The target was NapD from Xanthomonadales, a member of a chaperone family that assists in the maturation of periplasmic nitrate reductase. The sequence used, which may be only one domain of the protein, was: MGLRRLGIPDDRRATGCAVVNWHIASLVVRCHPDRTAALRAHFDRAPECCVRAAENGRLVLLVEGENEFLLADRFEAIRATPGVLAADLVHHEIDTDEVADDLHAP

The starting design was a 65-residue helical minibinder: QSAEELAVIKILTFIRLIERNIGRKGRLRERIERQGAEYQAILRSIGDEALLRELNRKMEMWRAA

The two are predicted to dock like this:
Amino acid sequence: MGLRRLGIPDDRRATGCAVVNWHIASLVVRCHPDRTAALRAHFDRAPECCVRAAENGRLVLLVEGENEFLLADRFEAIRATPGVLAADLVHHEIDTDEVADDLHAP
Amino acid sequence: QSAEELAVIKILTFIRLIERNIGRKGRLRERIERQGAEYQAILRSIGDEALLRELNRKMEMWRAA
């Protein structure tokens, strides 16, 4: 009789829960219309955000992370980017995984 | 932002939520189906066919996984 009969995973990699919350926030960034393409290209290279739309001086960016403090840091970096006239948080989703969170902390 | 622009931004965020859950069988099923149907109706109403097609495609990918 082995431990496999009990249905216990035999996985040496990791057996605990992953991070349970994931934050996805959408920002509207404003700039002069003739700066839109350059800022789009800049944000396309940035690892901390994803450009979803860019048109006529407005960009929609998504930022993601494990917690809201990381999101806040990324928002401030976007807001401080040269050429950005305004950056506003317009929507915030939290994806919460309900699997065995009491067994593991990230 | 107009009400339509805000709705589009929320839908873009929702599509990302779907993308993260592809391959996570059954997870968030009620939420994704219900909210997806609401957003599909909104996109039909405003006539944003490109975003509607993208939302439909992502929901199909999520259902298939």

The site lay almost entirely on the target's strands. It offered nonpolar side chains, including Ile24, Val60, Leu62 and Val90, alongside positively charged Arg52 and the acidic Glu64, Glu93, Asp95 and Asp97. The binder laid its first helix across this surface, with the following loop and second helix reaching the acidic stretch. Every structure and every change in binding described here came from computation, and none was measured.

The first variant, Leu12Met/Leu28Gln, was more likely to bind than the start, by the model. Met12, in the binder's first helix, rested against target Arg52 as leucine had. In the binder's loop, Leu28 had only grazed target Asp95, whereas glutamine donated a hydrogen bond to it, an amide being a natural partner for a carboxylate. Binder Glu54 also gained a salt bridge to target Arg52. The credit could not be divided, and both substitutions were carried forward.

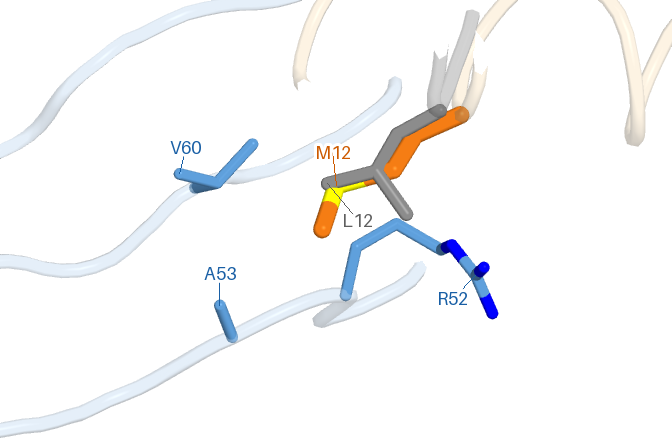
Leu12Met near target Arg52, Ala53 and Val60, with the old side chain in gray, the new one in orange and target residues in blue, as in all the close-ups. In every panel, a dashed line is a polar contact in that particular model; the text goes by what most predictions agree on, which may be fewer bonds.

With Ile9Leu/Met12Asn, the modelled interaction became much weaker than in the best design so far. Leu9 kept isoleucine's contacts with target Val60 and Val90 and also reached Ser26 and Val28, while Asn12 stayed against target Arg52 and added a hydrogen bond. These contacts did not explain the loss, a reminder that touching more of the target need not mean fitting it better.

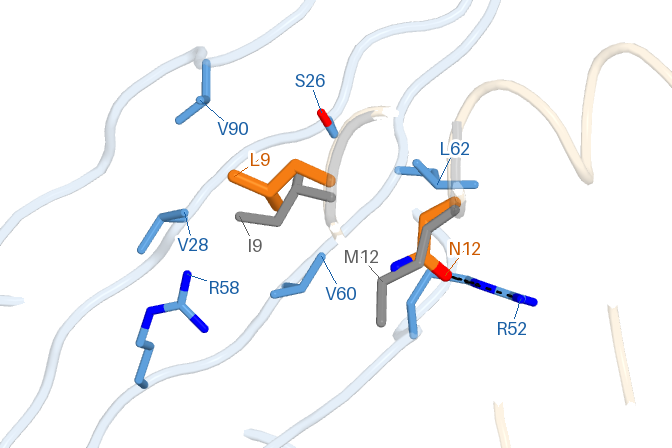
Ile9Leu/Met12Asn with target Ser26, Val28, Arg52, Val60 and Val90.

Met12Glu/Arg20Ala made binding far less likely, and the model could not place the binder reliably. Met12 had leaned on target Arg52, and Arg20, late in the first helix, had lain against target Trp22 while pairing with Asp95 and Asp97. Alanine could reproduce none of that reach or charge, and a glutamate offered to the target's arginine did not save the pair.

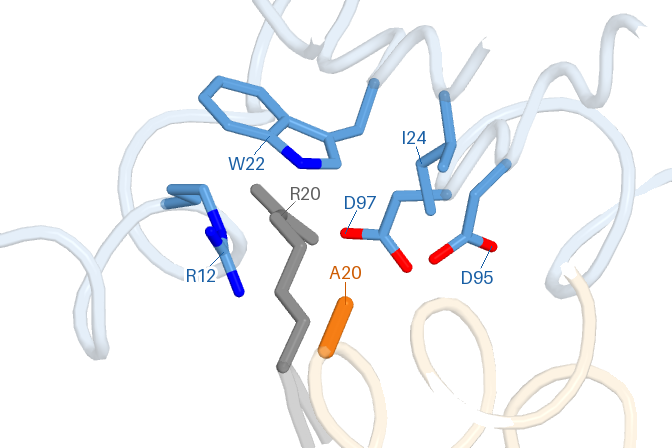
Arg20Ala with target Trp22, Asp95 and Asp97.

Next came Lys10Leu/Arg31Glu, which greatly weakened the predicted interaction. Leu10 still met target His91, as lysine had. In the second helix, however, Arg31 had formed a salt bridge with target Glu93, and Glu31 found no lasting partner. Placing an acid opposite an acid was the likelier cause. Binder Glu54 also lost its bridge to target Arg52, although Leu17 gained contact with target Ile24.

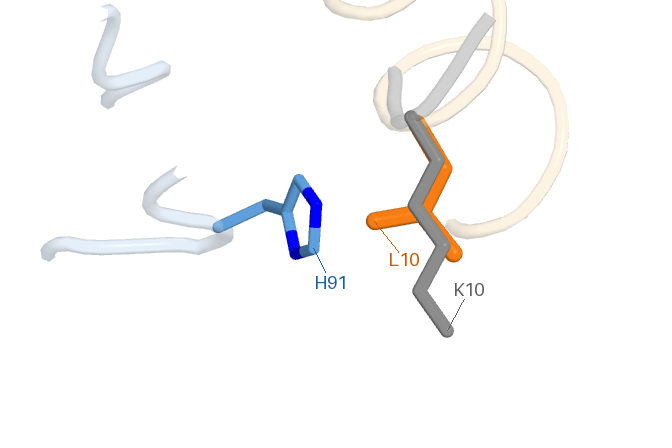
Lys10Leu beside target His91.

The Ile15Phe/Leu17Glu variant was much less likely to bind, by the model, and had no dependable bound arrangement. Both positions were in the first helix, where Ile15 had just brushed target Arg52 and Leu17 had rested on target Asp95. Repulsion between Glu17 and that aspartate was plausible, though the bulkier ring at 15 may have contributed.

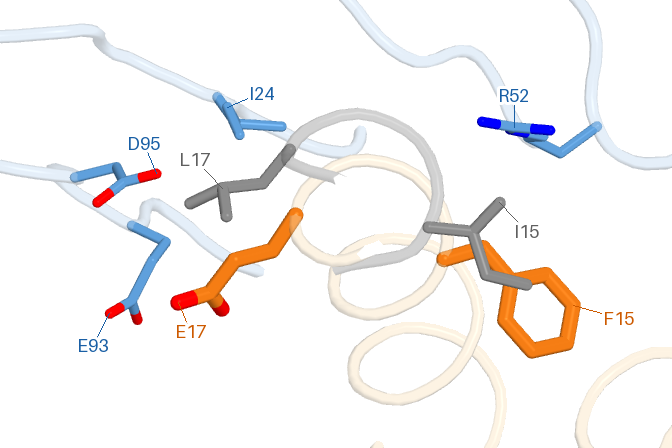
Ile15Phe/Leu17Glu with target Ile24, Arg52, Glu93 and Asp95.

For Glu5Ala/Glu54Tyr, the modelled interaction got weaker. Alanine gave up Glu5's marginal contact with target Arg58. In the third helix, Tyr54 replaced a salt bridge to target Arg52 with a hydrogen bond, and binder Glu19 took up a bridge to that arginine. Removing acids that faced target arginines may have cost more than this rearrangement returned.

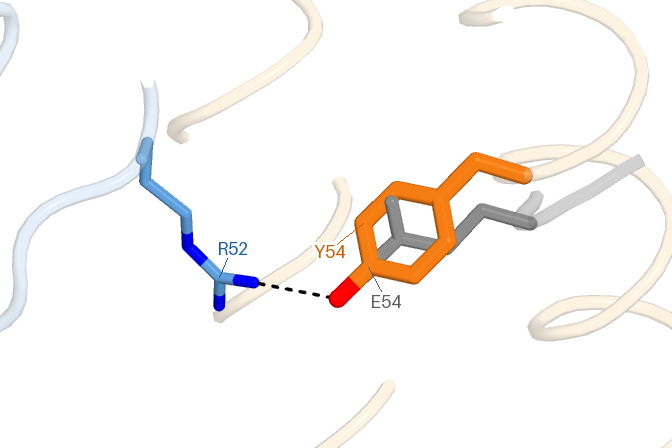
Glu54Tyr beside target Arg52.

Arg20Lys/Asn21Lys lowered the predicted chance of binding. Lys20 remained against target Trp22 but lost arginine's bridges to Asp95 and Asp97. Lys21 picked up those bridges in place of asparagine's hydrogen bond to Asp95. Meanwhile binder Gln28 lost its own bond to Asp95, and Leu17 reached target Ile24. The added charge may simply have displaced partners the aspartates already had.

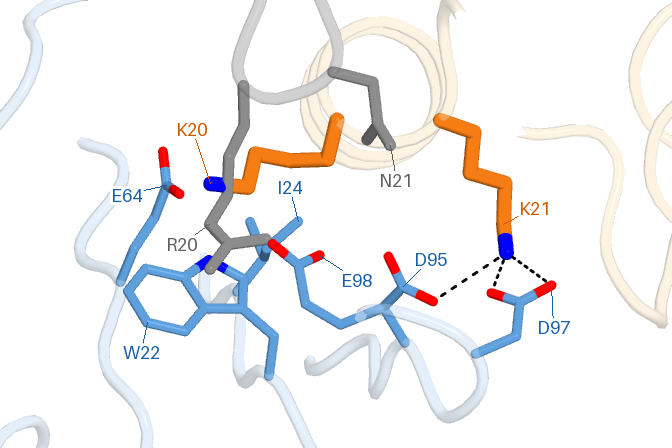
Arg20Lys/Asn21Lys with target Trp22, Asp95 and Asp97.

Predicted binding fell sharply with Arg16Glu/Arg20Lys, leaving the binder's placement uncertain. Arg16 had stretched from the first helix over target Ile24 and Leu62 to form a salt bridge with Glu64, using both its hydrocarbon stem and its charged tip. Glutamate was shorter and carried the opposite charge. Since Lys20 had appeared in the previous, milder loss, suspicion fell mainly on position 16.

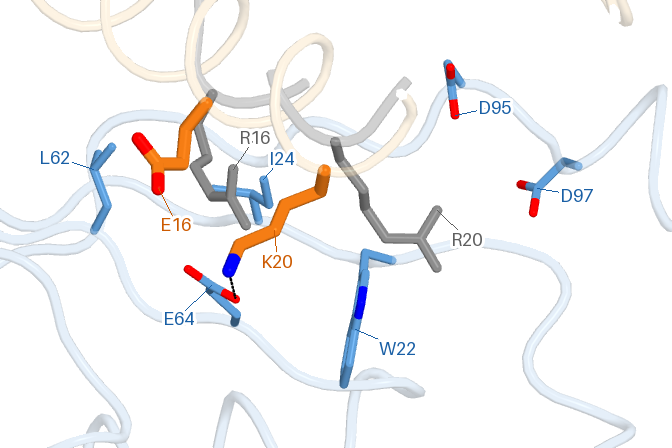
Arg16Glu/Arg20Lys with target Trp22, Ile24, Leu62, Glu64, Asp95 and Asp97.

Ile9Met/Leu17Tyr also left the design far less likely to bind, with no trustworthy model of the complex. Ile9 had nestled against target Val60 and Val90, and Leu17 against target Asp95. Both replacements were longer and might have crowded the helix off the strands, but there were no reliable new contacts to test that idea.

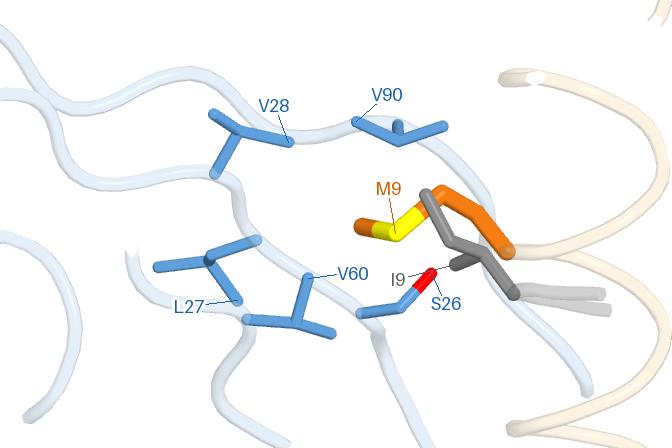
Ile9Met with target Ser26, Val28, Val60 and Val90.

Arg20Asn/Glu54Asp left the modelled interaction about the same. Asn20 gave up arginine's contacts with target Trp22, Asp95 and Asp97 and hydrogen-bonded to Glu64 instead. Asp54 preserved the salt bridge to target Arg52, which binder Glu19 also joined. Arg20's bridges were therefore apparently dispensable in this setting. Without a gain, neither substitution was kept.

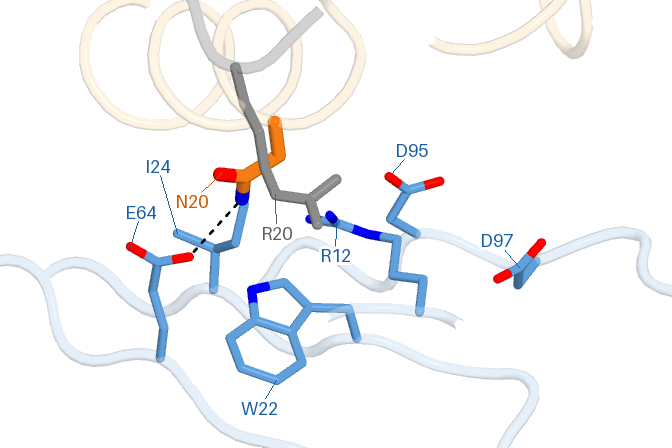
Arg20Asn with target Trp22, Glu64, Asp95 and Asp97.

By the model, Ile9Asn/Arg29Asp was far less likely to bind. Asn9 still sat against target Val60 and Val90, but it put an amide beside side chains that could offer no hydrogen bond. Position 29, in the second helix, had no persistent target contact before or after. The polarity at 9 was the more direct explanation, although the charge reversal could have disturbed the binder itself.

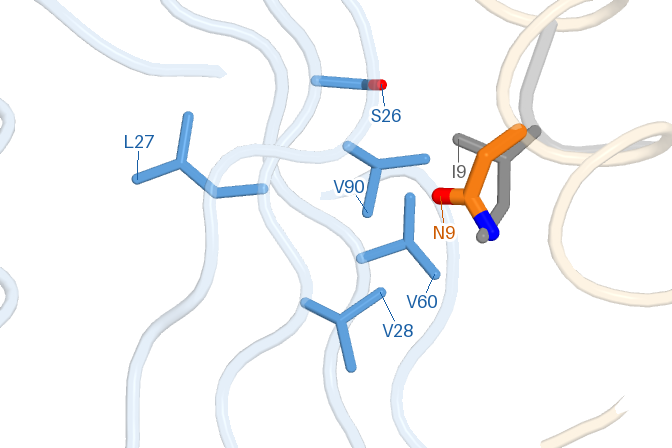
Ile9Asn with target Val28, Val60 and Val90.

The modelled interaction weakened with Leu17Arg/Gln35Lys. Arg17 kept leucine's contact with target Asp95 and formed salt bridges to Glu93 and Asp95, while Lys35, in the second helix, lost glutamine's faint contact with Glu93. Binder Gln28 gained a bond to the backbone of target Thr96, but binder Arg31 lost its bridge to Glu93. The new arginine may have competed with the existing one.

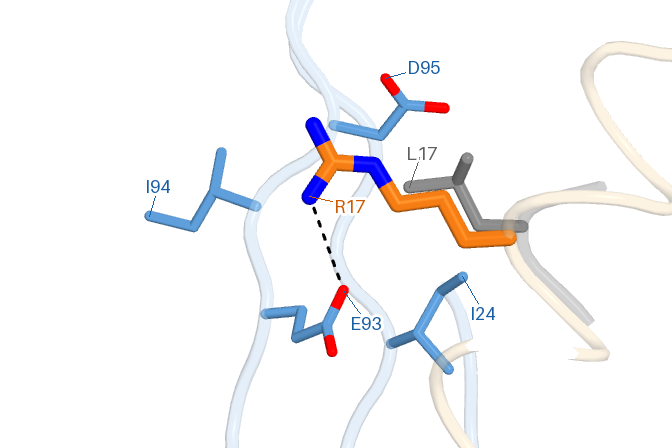
Leu17Arg with target Ile24, Glu93 and Asp95.

Asn21Tyr/Glu54Ile produced a large drop in predicted binding, and the model settled on no convincing arrangement. Asn21 had hydrogen-bonded to target Asp95, and Glu54 had paired with target Arg52. A bulky ring and an uncharged branched chain were poor substitutes for those polar partners, and either could have been responsible.

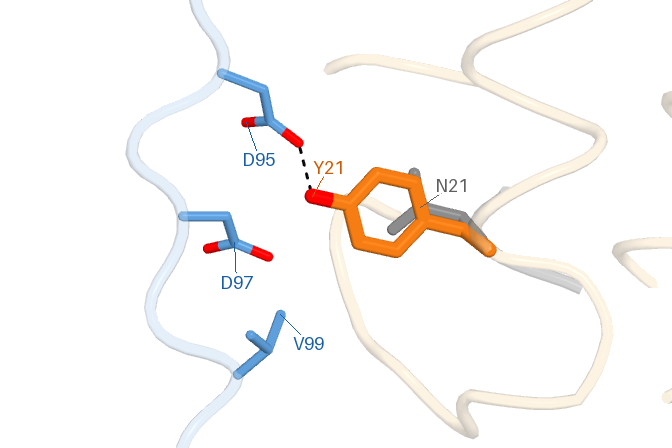
Asn21Tyr with target Asp95, Asp97 and Val99.

With Leu6Val/Arg20Asn, the modelled interaction grew stronger. Early in the first helix, Leu6 had scarcely reached target Val90, whereas the smaller valine settled against it. Asn20 again traded arginine's contacts for a hydrogen bond to target Glu64, and binder Leu17 gained contact with target Glu93. Asn20's earlier appearance in a neutral pair pointed toward Val6, though Asp54 could have masked a benefit there. Both substitutions joined Met12 and Gln28 in the best design so far.

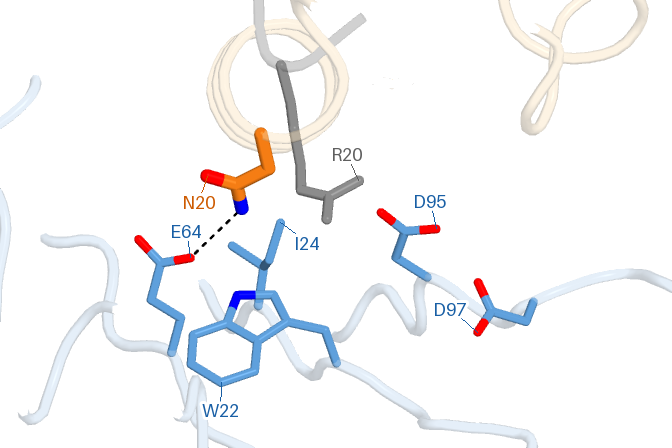
Arg20Asn with target Trp22, Ile24, Glu64, Asp95 and Asp97.

Against that new reference, Val6Glu/Arg31Asn was less likely to bind, by the model. Glu6 kept only a glancing contact with target Val90, a nonpolar neighbor poorly suited to a charge. Asn31 lost both arginine's salt bridge to target Glu93 and its hydrogen bond to the backbone of Ile94, presumably lacking the length as well as the charge.

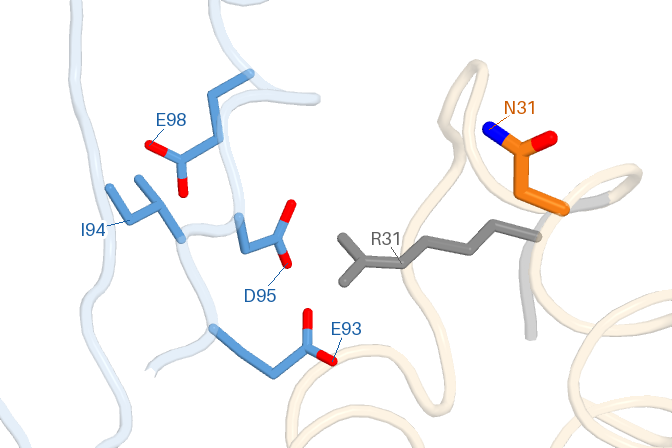
Arg31Asn with target Glu93, Ile94 and Asp95.

Ile9Trp/Met12Asp made the predicted interaction much weaker, and the binder's position became doubtful. In the best design so far, Ile9 lay against target Val60 and Val90, and Met12 touched both Arg52 and Val60. Tryptophan may have been too large for this patch, while aspartate brought a charge to its edge.

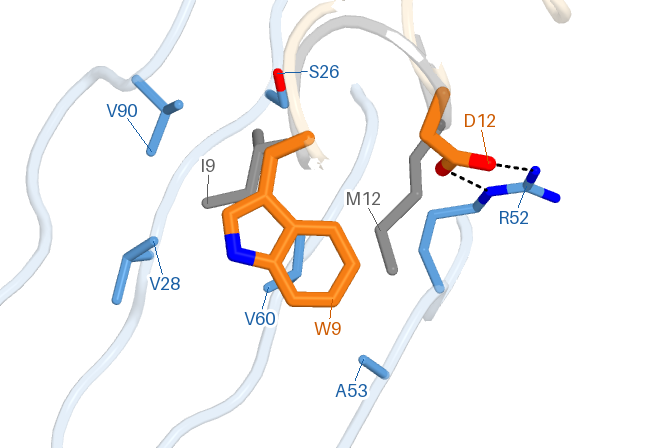
Ile9Trp/Met12Asp with target Val28, Arg52, Val60 and Val90.

Met12Tyr/Thr13Gly left the predicted likelihood of binding essentially unchanged. Tyr12 covered target Arg52 and Val60 as methionine had. Thr13 had contacted target Ile24 and His91 and hydrogen-bonded to Ser26, whereas glycine only skimmed Ile24, Ser26 and Leu62. Either threonine contributed less than its contacts suggested, or tyrosine made up the difference. The pair was not adopted.

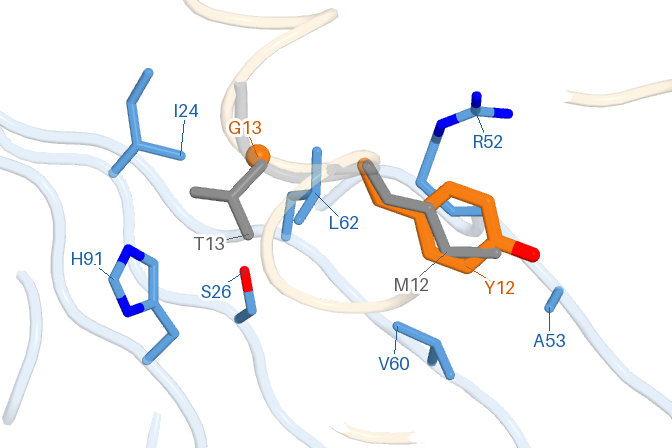
Met12Tyr/Thr13Gly with target Ile24, Ser26, Arg52, Val60, Leu62 and His91.

The best design overall was thus Leu6Val/Leu12Met/Arg20Asn/Leu28Gln. By the model it was far more likely to bind than the start, and its interface was predicted with confidence. Its sequence was: QSAEEVAVIKIMTFIRLIENNIGRKGRQRERIERQGAEYQAILRSIGDEALLRELNRKMEMWRAA

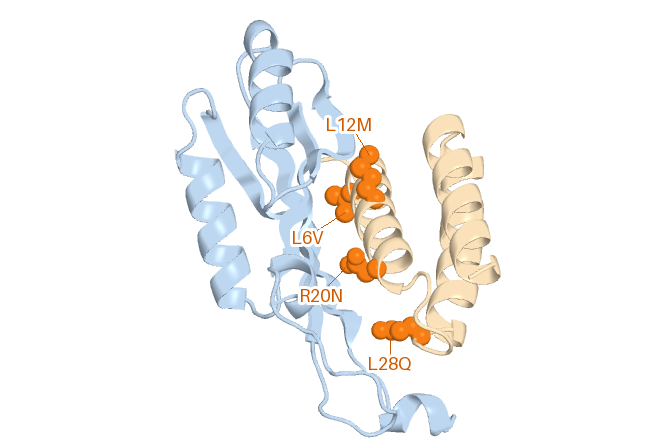
The whole final complex, with the target in pale blue, the binder in pale orange and the side chains that differ from the start as orange spheres.

So what did this target want from a binder? Because substitutions always came in pairs, each preference remained an inference. Against target Val60 and Val90, the predictions favored compact, branched hydrocarbons: valine at binder position 6 and isoleucine at 9. Every variant that replaced Ile9 did far worse, even the one with leucine. At 12, methionine or tyrosine could cover target Arg52 and Val60, while variants with short polar or acidic residues there fared badly.

Along the rest of the first helix, the predictions favored keeping Arg16 across target Ile24, Leu62 and Glu64, leucine at 17, and small amides at 20 and 21 for target Glu64 and Asp95. Lys10 and Thr13 also lay in the interface, with less evidence that they were needed. The target's acidic stretch was served by binder Arg27, which was never varied, by Gln28 bonding to Asp95 and the Thr96 backbone, and by Arg31 pairing with Glu93. Opposite target Arg52, an acid at binder position 54 was preferred.

The predictions argued against acids facing the target's acids, polar groups against its valines, and bulky replacements at 9, 17 or 21. Nor did they reward extra positive charge near the acidic stretch, where new salt bridges came with the loss of existing bonds.